A tryptophan on a short N-terminal helix is the landmark of this site on the cysteine-rich small domain-containing protein. The nanobody covers it and nearby aromatics with CDR3, while CDR2 and the framework meet a more polar stretch. Every structure and outcome here is computed, not measured.

Target sequence: MAYFDWFLAHNIKHQEIVKKLTCKGDDKEEIIAYFAYEHMCNAEPQFCPLYESHEKCHTMDNLNCYLCACPYFRFNDLGLKEINGMCVKSECSIHSRKATWFIYENVMHLDCSQCTIPHKTGFIRKHFDLMWKNIMSHSPVKGEAIASILKDR

Starting nanobody: QVQLVESGGALVQPGGSLRLSCAASGFTVSTVPTRWYRQAPGKEREWVAAIHGDDGEKTYEDSVKGRFTISRDDARNTVYLQMNSLKPEDTAVYYCAATRTRHGNILRILGDYDHWGQGTQVTVSS

Computed backbone of the complex, before any changes:
Amino acid sequence: MAYFDWFLAHNIKHQEIVKKLTCKGDDKEEIIAYFAYEHMCNAEPQFCPLYESHEKCHTMDNLNCYLCACPYFRFNDLGLKEINGMCVKSECSIHSRKATWFIYENVMHLDCSQCTIPHKTGFIRKHFDLMWKNIMSHSPVKGEAIASILKDR
Amino acid sequence: QVQLVESGGALVQPGGSLRLSCAASGFTVSTVPTRWYRQAPGKEREWVAAIHGDDGEKTYEDSVKGRFTISRDDARNTVYLQMNSLKPEDTAVYYCAATRTRHGNILRILGDYDHWGQGTQVTVSS
Repeated sequence: MAYFDWFLAHNIKHQEIVKKLTCKGDDKEEIIAYFAYEHMCNAEPQFCPLYESHEKCHTMDNLNCYLCACPYFRFNDLGLKEINGMCVKSECSIHSRKATWFIYENVMHLDCSQCTIPHKTGFIRKHFDLMWKNIMSHSPVKGEAIASILKDR
Repeated sequence: QVQLVESGGALVQPGGSLRLSCAASGFTVSTVPTRWYRQAPGKEREWVAAIHGDDGEKTYEDSVKGRFTISRDDARNTVYLQMNSLKPEDTAVYYCAATRTRHGNILRILGDYDHWGQGTQVTVSS
């Protein structure tokens, strides 16, 4: 599954849950609390593939899943740029000190597993919008097909 | 090159036991999550058990808790599924799977970086 296919599918899953909660009369704080990992893992098993195996995307207490992934996550399935001859498909737009690279088959991907900021409720409150895609509006980056160029070489 | 090879599947009577093996090459089983899945005829593949990363935490699907045990032998680079008190409902092809990433990266959610074995058949019937 490509990053963009995930982005579209995740937005749909997120919206279905939020719509259910708003129709029930839940407010902002109740919606955020609903997305706590322990609750979501049981109540919404189809929201994240990691839930079925009881895995966490980040090692932290009080993991909240409302802002999976980070609003600073940038991606382009065709490539964002090139570093040392490798195609970069995802990166952190604020260059967090906790962000690292995962290199797989000569492609560089963002590894933000050590950064817990988007999973804290304080951060979620500050960036809150009922539509997840609005919070994530800068994550998909339009660009040239750098990945296609590198594949040809 | 990553390769996973399952073995140990057999025909057994209800109440019997089997141990499945998943021999890994091209990566170290202690560095990434490894999972067992099963697929019964005409059904979607379902998760059975997982052994998590460095800490070796083990999790199980509710219907197998207390009957199945996942374990890991780092010296042999092999993951096991000990299946006891087998029921006809456990009849399936069993697969092991592992990711190349160590953490809950979006890549693990995408599934493109999962490696799968070819499966081993377990049949439980009288």

Numbering runs sequentially along each chain, with no antibody scheme. Each design is compared with the best so far, called the reference.

## Design 1: P33L, G104S, L110I

Combining P33L in CDR1 with G104S and L110I in CDR3 scores below the starting nanobody. Originally, P33 grazes target E55, G104 forms a backbone hydrogen bond with target C57, and L110 lies against target M1, A2, Y3 and W6. The variant cannot be placed reliably, and no single mutation can be blamed.

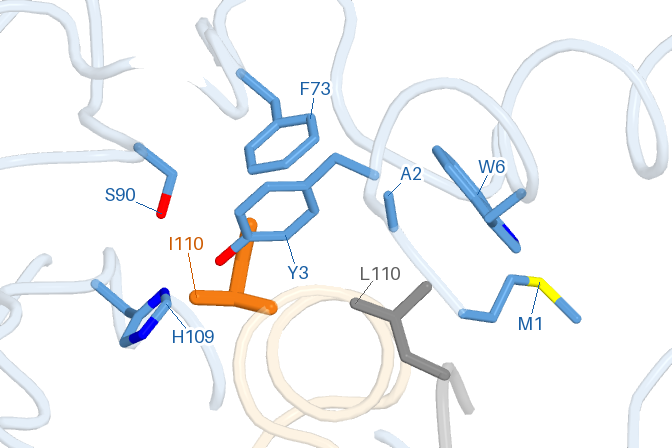
L110I laid onto the earlier pose near target Y3 and W6, with the old side chain gray, the new one orange and target residues blue. Dashes in these pictures mark polar contacts in a single prediction; the text goes by what most predictions agree on, which may be fewer bonds.

## Design 2: E57R

E57R in CDR2 scores above the reference and is carried forward. The glutamate has no stable partner, whereas arginine hydrogen bonds to the backbone of target H54. Its greater reach and ability to donate hydrogen bonds probably explain the gain. Binder N105 also picks up contact with target D111.

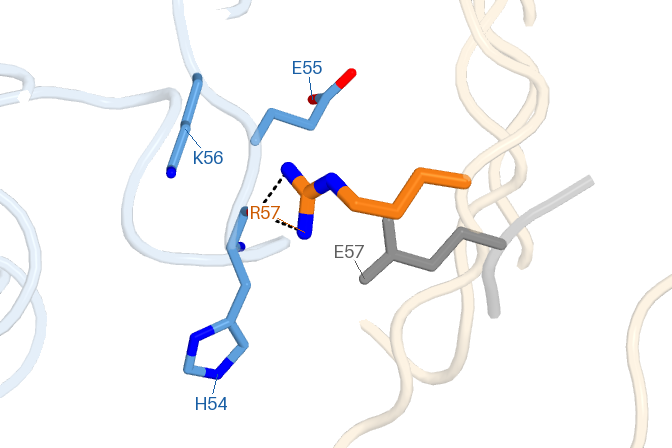
E57R beside target H54, E55 and K56.

## Design 3: N105D

With N105D in CDR3, the design scores level with the reference, so asparagine stays. N105 touches target D111 and bonds to the backbone of target L110. Aspartate instead rests against target C57 and H58, while binder R108 gains a bond to the backbone of target K56. The exchanges appear to cancel out.

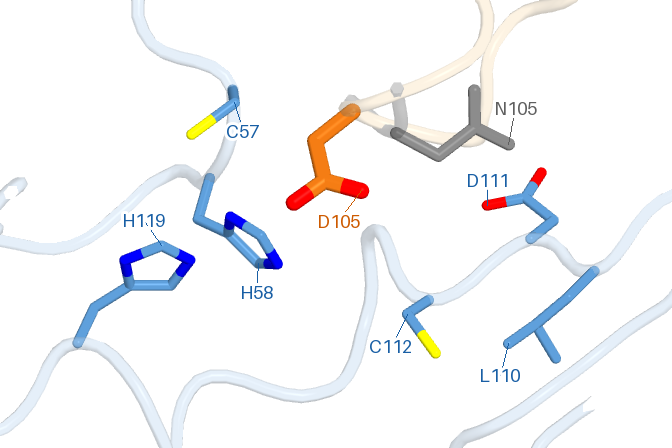
N105D among target C57, H58, L110 and D111.

## Design 4: R100W

R100W, early in CDR3, scores below the reference. Arginine lies against target Y104, and another aromatic might seem a natural partner for that ring. However, the variant has no dependable pose, so poor accommodation of the rigid indole is only a guess.

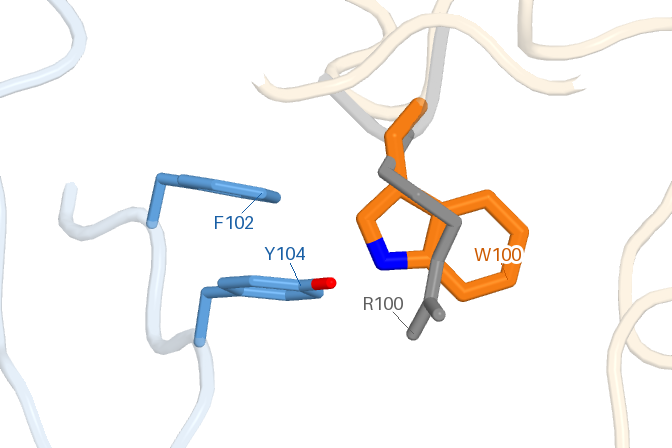
R100W with target F102 and Y104.

## Design 5: P33F

The CDR1 mutation P33F scores below the reference. Where proline only brushes target E55, phenylalanine covers both S53 and E55. But binder H52 loses target E55, and binder N105 loses target D111. The ring may be making its contacts at the expense of existing ones.

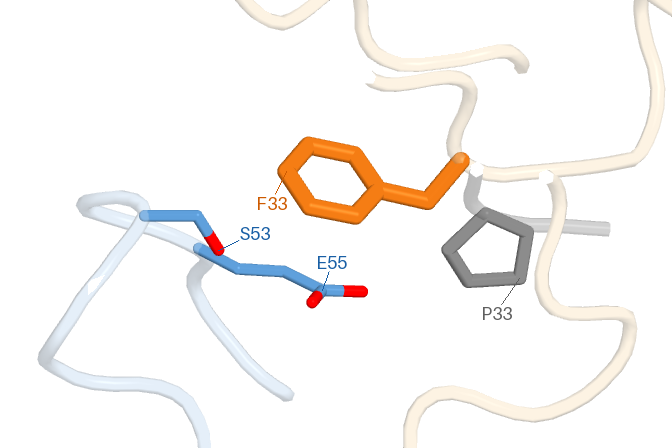
P33F next to target S53 and E55.

## Design 6: L110W

Enlarging a CDR3 side chain with L110W scores below the reference. Leucine contacts target M1, Y3 and W6, and tryptophan keeps these and adds A2. Elsewhere, binder R102 gains target F102 and a salt bridge to D111, while binder L107 and N105 lose those respective partners. The extra bulk seems to reseat the loop less favorably.

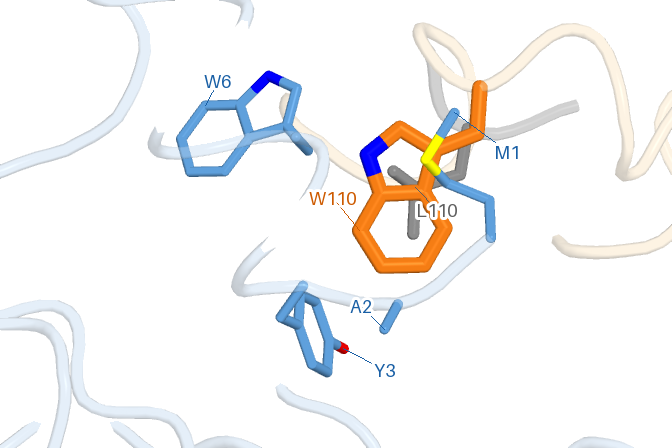
L110W with target M1, A2, Y3 and W6.

## Design 7: H103N

H103N in CDR3 scores above the reference and joins E57R. Histidine touches target D111 and hydrogen bonds to S113. Asparagine moves over to target L50 and C57, bonding to E55 and the K56 backbone. A compact amide plausibly suits this polar loop, although the salt bridge from binder R35 to target E55 disappears, as does the bond from binder N105 to target L110.

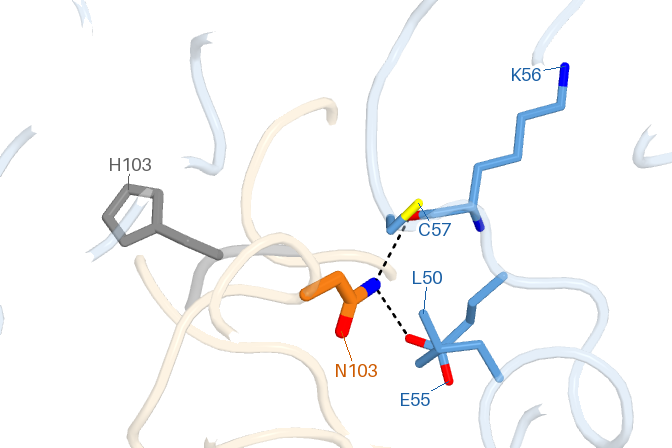
H103N near target L50, E55, K56 and C57, with the old binder laid onto the new pose.

## Design 8: I109Y

The design carrying I109Y in CDR3 scores far below the reference. Isoleucine sits against target P49, whereas tyrosine merely skims target M1, and the binder shifts. Binder Y37 loses its bond to target E52, and binder N103 leaves target L50 and E55. New polar contacts elsewhere do not compensate, suggesting that the proline surface needs a compact aliphatic partner.

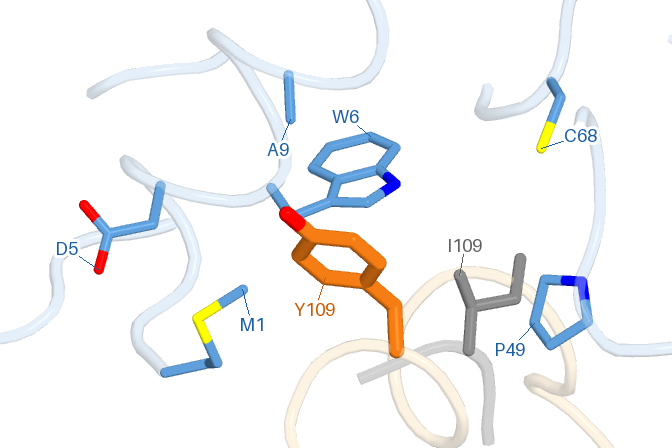
I109Y with target M1, W6, P49 and C68.

## Design 9: G104M

G104M adds a side chain within CDR3 and scores below the reference. Glycine bonds through its backbone to target C57 and S113. Methionine trades both bonds for contact with target L50, which binder N103 loses. Glycine probably permits a close approach or backbone turn that a side chain hinders.

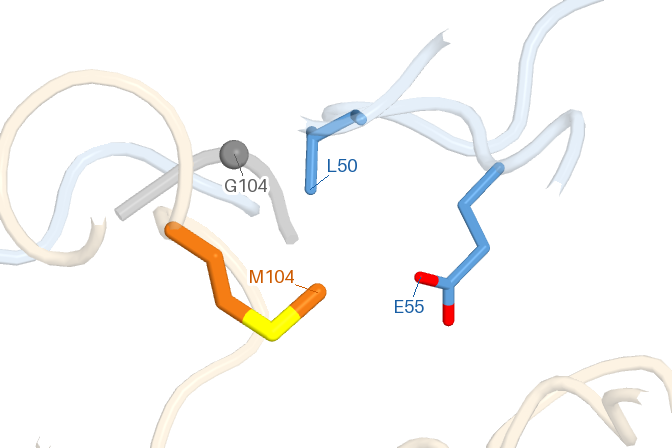
G104M near target L50 and E55, with the old binder laid onto the new pose.

## Design 10: L107I

L107I, an isomer swap in CDR3, scores below the reference. Both side chains touch target Y3, F102 and H109, so local contacts do not explain the drop. Branching closer to the backbone may disturb the loop: among other changes, binder R108 loses its salt bridge to target E55, though binder R35 gains one.

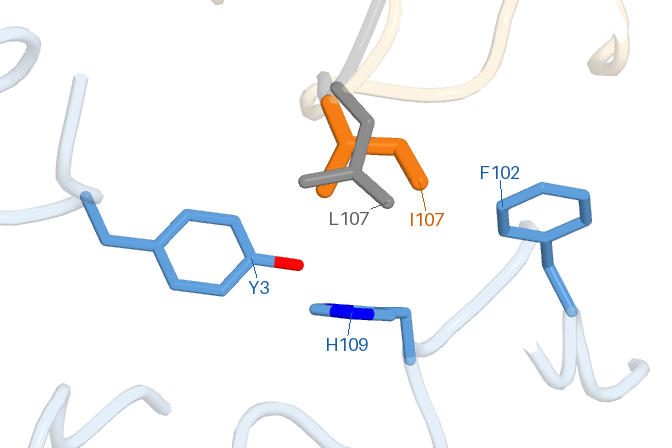
L107I against target Y3, F102 and H109.

## Design 11: G104Q

G104Q scores far below the reference. The backbone bonds to target C57 and S113 vanish again, glutamine settles against target C48 and C68, and the pose moves. Since polar and nonpolar replacements both lose these bonds, the likely problem is having a sizeable side chain here at all.

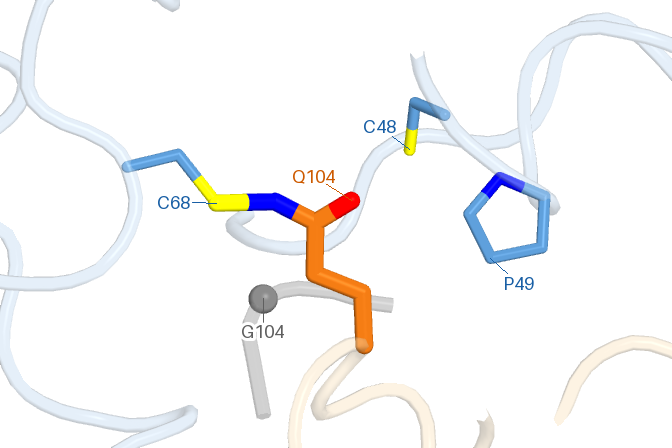
G104Q near target C48, P49 and C68, with the old binder laid onto the new pose.

## Design 12: V32A, R100P, L112 for D112

Together, V32A in CDR1 and R100P and D112L in CDR3 score far above the reference, and all are kept. Position 32 has no lasting target contact before or after. Proline retains arginine's contact with target Y104, while leucine gives up aspartate's bond to the backbone of target M1.

Elsewhere, binder H52 and R57 gain contacts with target K56, while binder N103 lets go of target L50 and E55. Proline may preorganize CDR3 by restricting its backbone, but the contributions of these mutations cannot be separated.

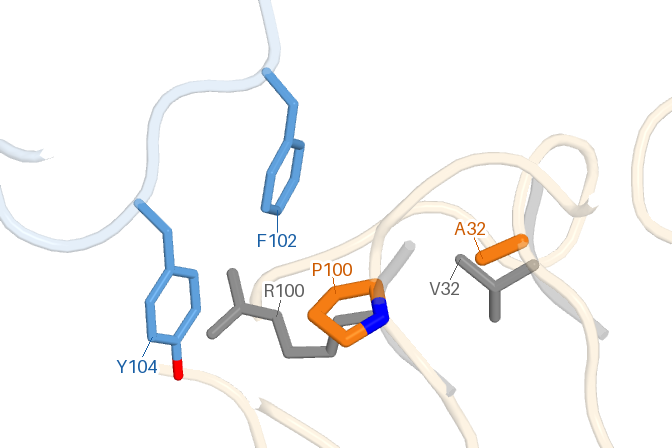
R100P and V32A, with target F102 and Y104.

## Design 13: Y113L

Y113L, late in CDR3, scores far below the new reference. Tyrosine lies against target F102, Y104 and H109 and hydrogen bonds to the histidine. Leucine keeps F102 and Y104 but loses H109 entirely, and binder G104 loses its bond to target S113. These strands seem to need tyrosine's ring and hydroxyl, beyond simple hydrophobicity.

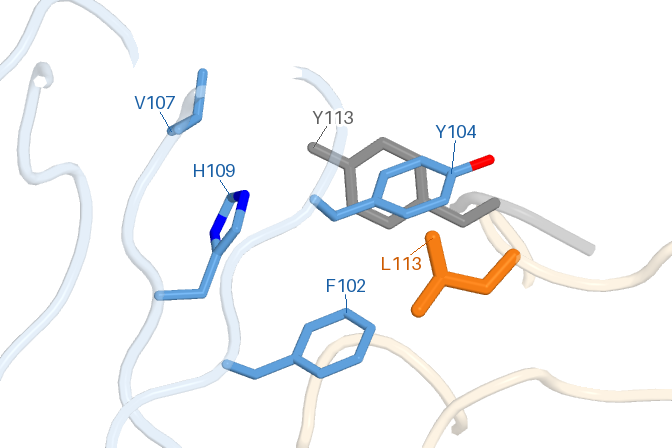
Y113L beside target F102, Y104, V107 and H109.

## Design 14: R57S, R102N, L112K

R57S in CDR2, combined with R102N and L112K in CDR3, scores far below the reference. Serine loses arginine's bond to target H54 and its contact with K56. N102 keeps target D111 and S113 and adds a bond to D111, while K112 grazes target M1, where leucine had no steady partner. Binder I109 also loses target C48. Design 2 makes R57S a reasonable suspect, even though it removes a positive charge beside target K56, but it is not isolated here.

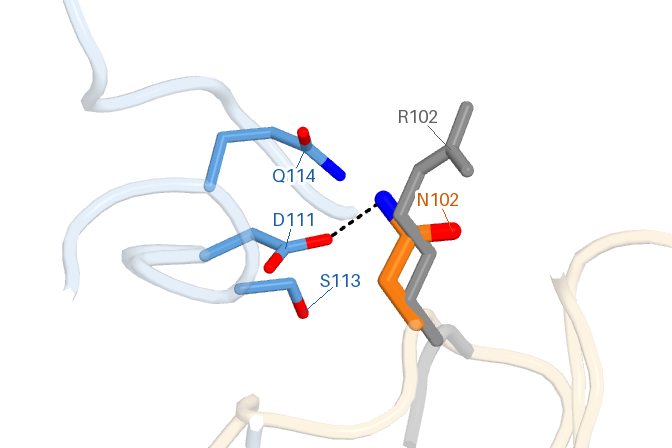
R102N with target D111, S113 and Q114.

## Design 15: N105Q

Lengthening a CDR3 amide with N105Q scores far below the reference. Asparagine touches target D111 and bonds to target L110 and S113. Glutamine contacts target F102 and D111 but makes neither bond, and binder H52 and R57 no longer pack against target K56. Aspartate's neutral result in an earlier background suggests that length matters more than charge here.

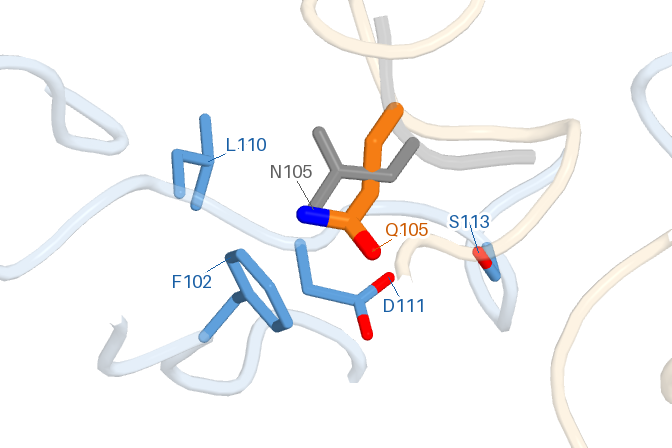
N105Q among target F102, L110, D111 and S113.

## What this target wants

The best variant is design 12, which carries V32A, E57R, R100P, H103N and D112L. It scores far above the start and has a confidently predicted interface.

Final nanobody: QVQLVESGGALVQPGGSLRLSCAASGFTVSTAPTRWYRQAPGKEREWVAAIHGDDGRKTYEDSVKGRFTISRDDARNTVYLQMNSLKPEDTAVYYCAATPTRNGNILRILGLYDHWGQGTQVTVSS

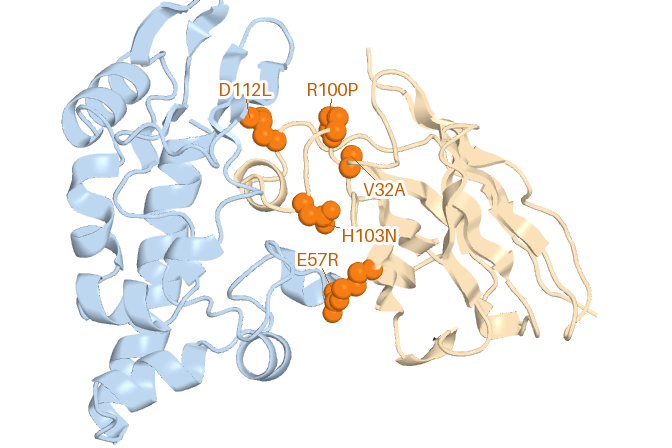
The final complex, with the target pale blue, the binder pale orange and side chains that differ from the start as orange spheres.

The predictions favor an aliphatic CDR3 core: I106, L107 and L110 over the aromatics around target Y3 and W6, and I109 against target P49. Tyrosine at binder 113 supplies both packing and a hydrogen bond to target H109. The loop does best with glycine at 104 and short polar residues at 103 and 105, and proline at 100 works as part of a combination.

On the polar side, the models favor binder R57 reaching the backbone of target H54, with binder R108 paired to target E55 and framework W47 against target E52, S53 and H54. They disfavor large aromatics at binder 33, 100, 109 and 110, isoleucine at 107, leucine at 113 and longer side chains at 104 or 105.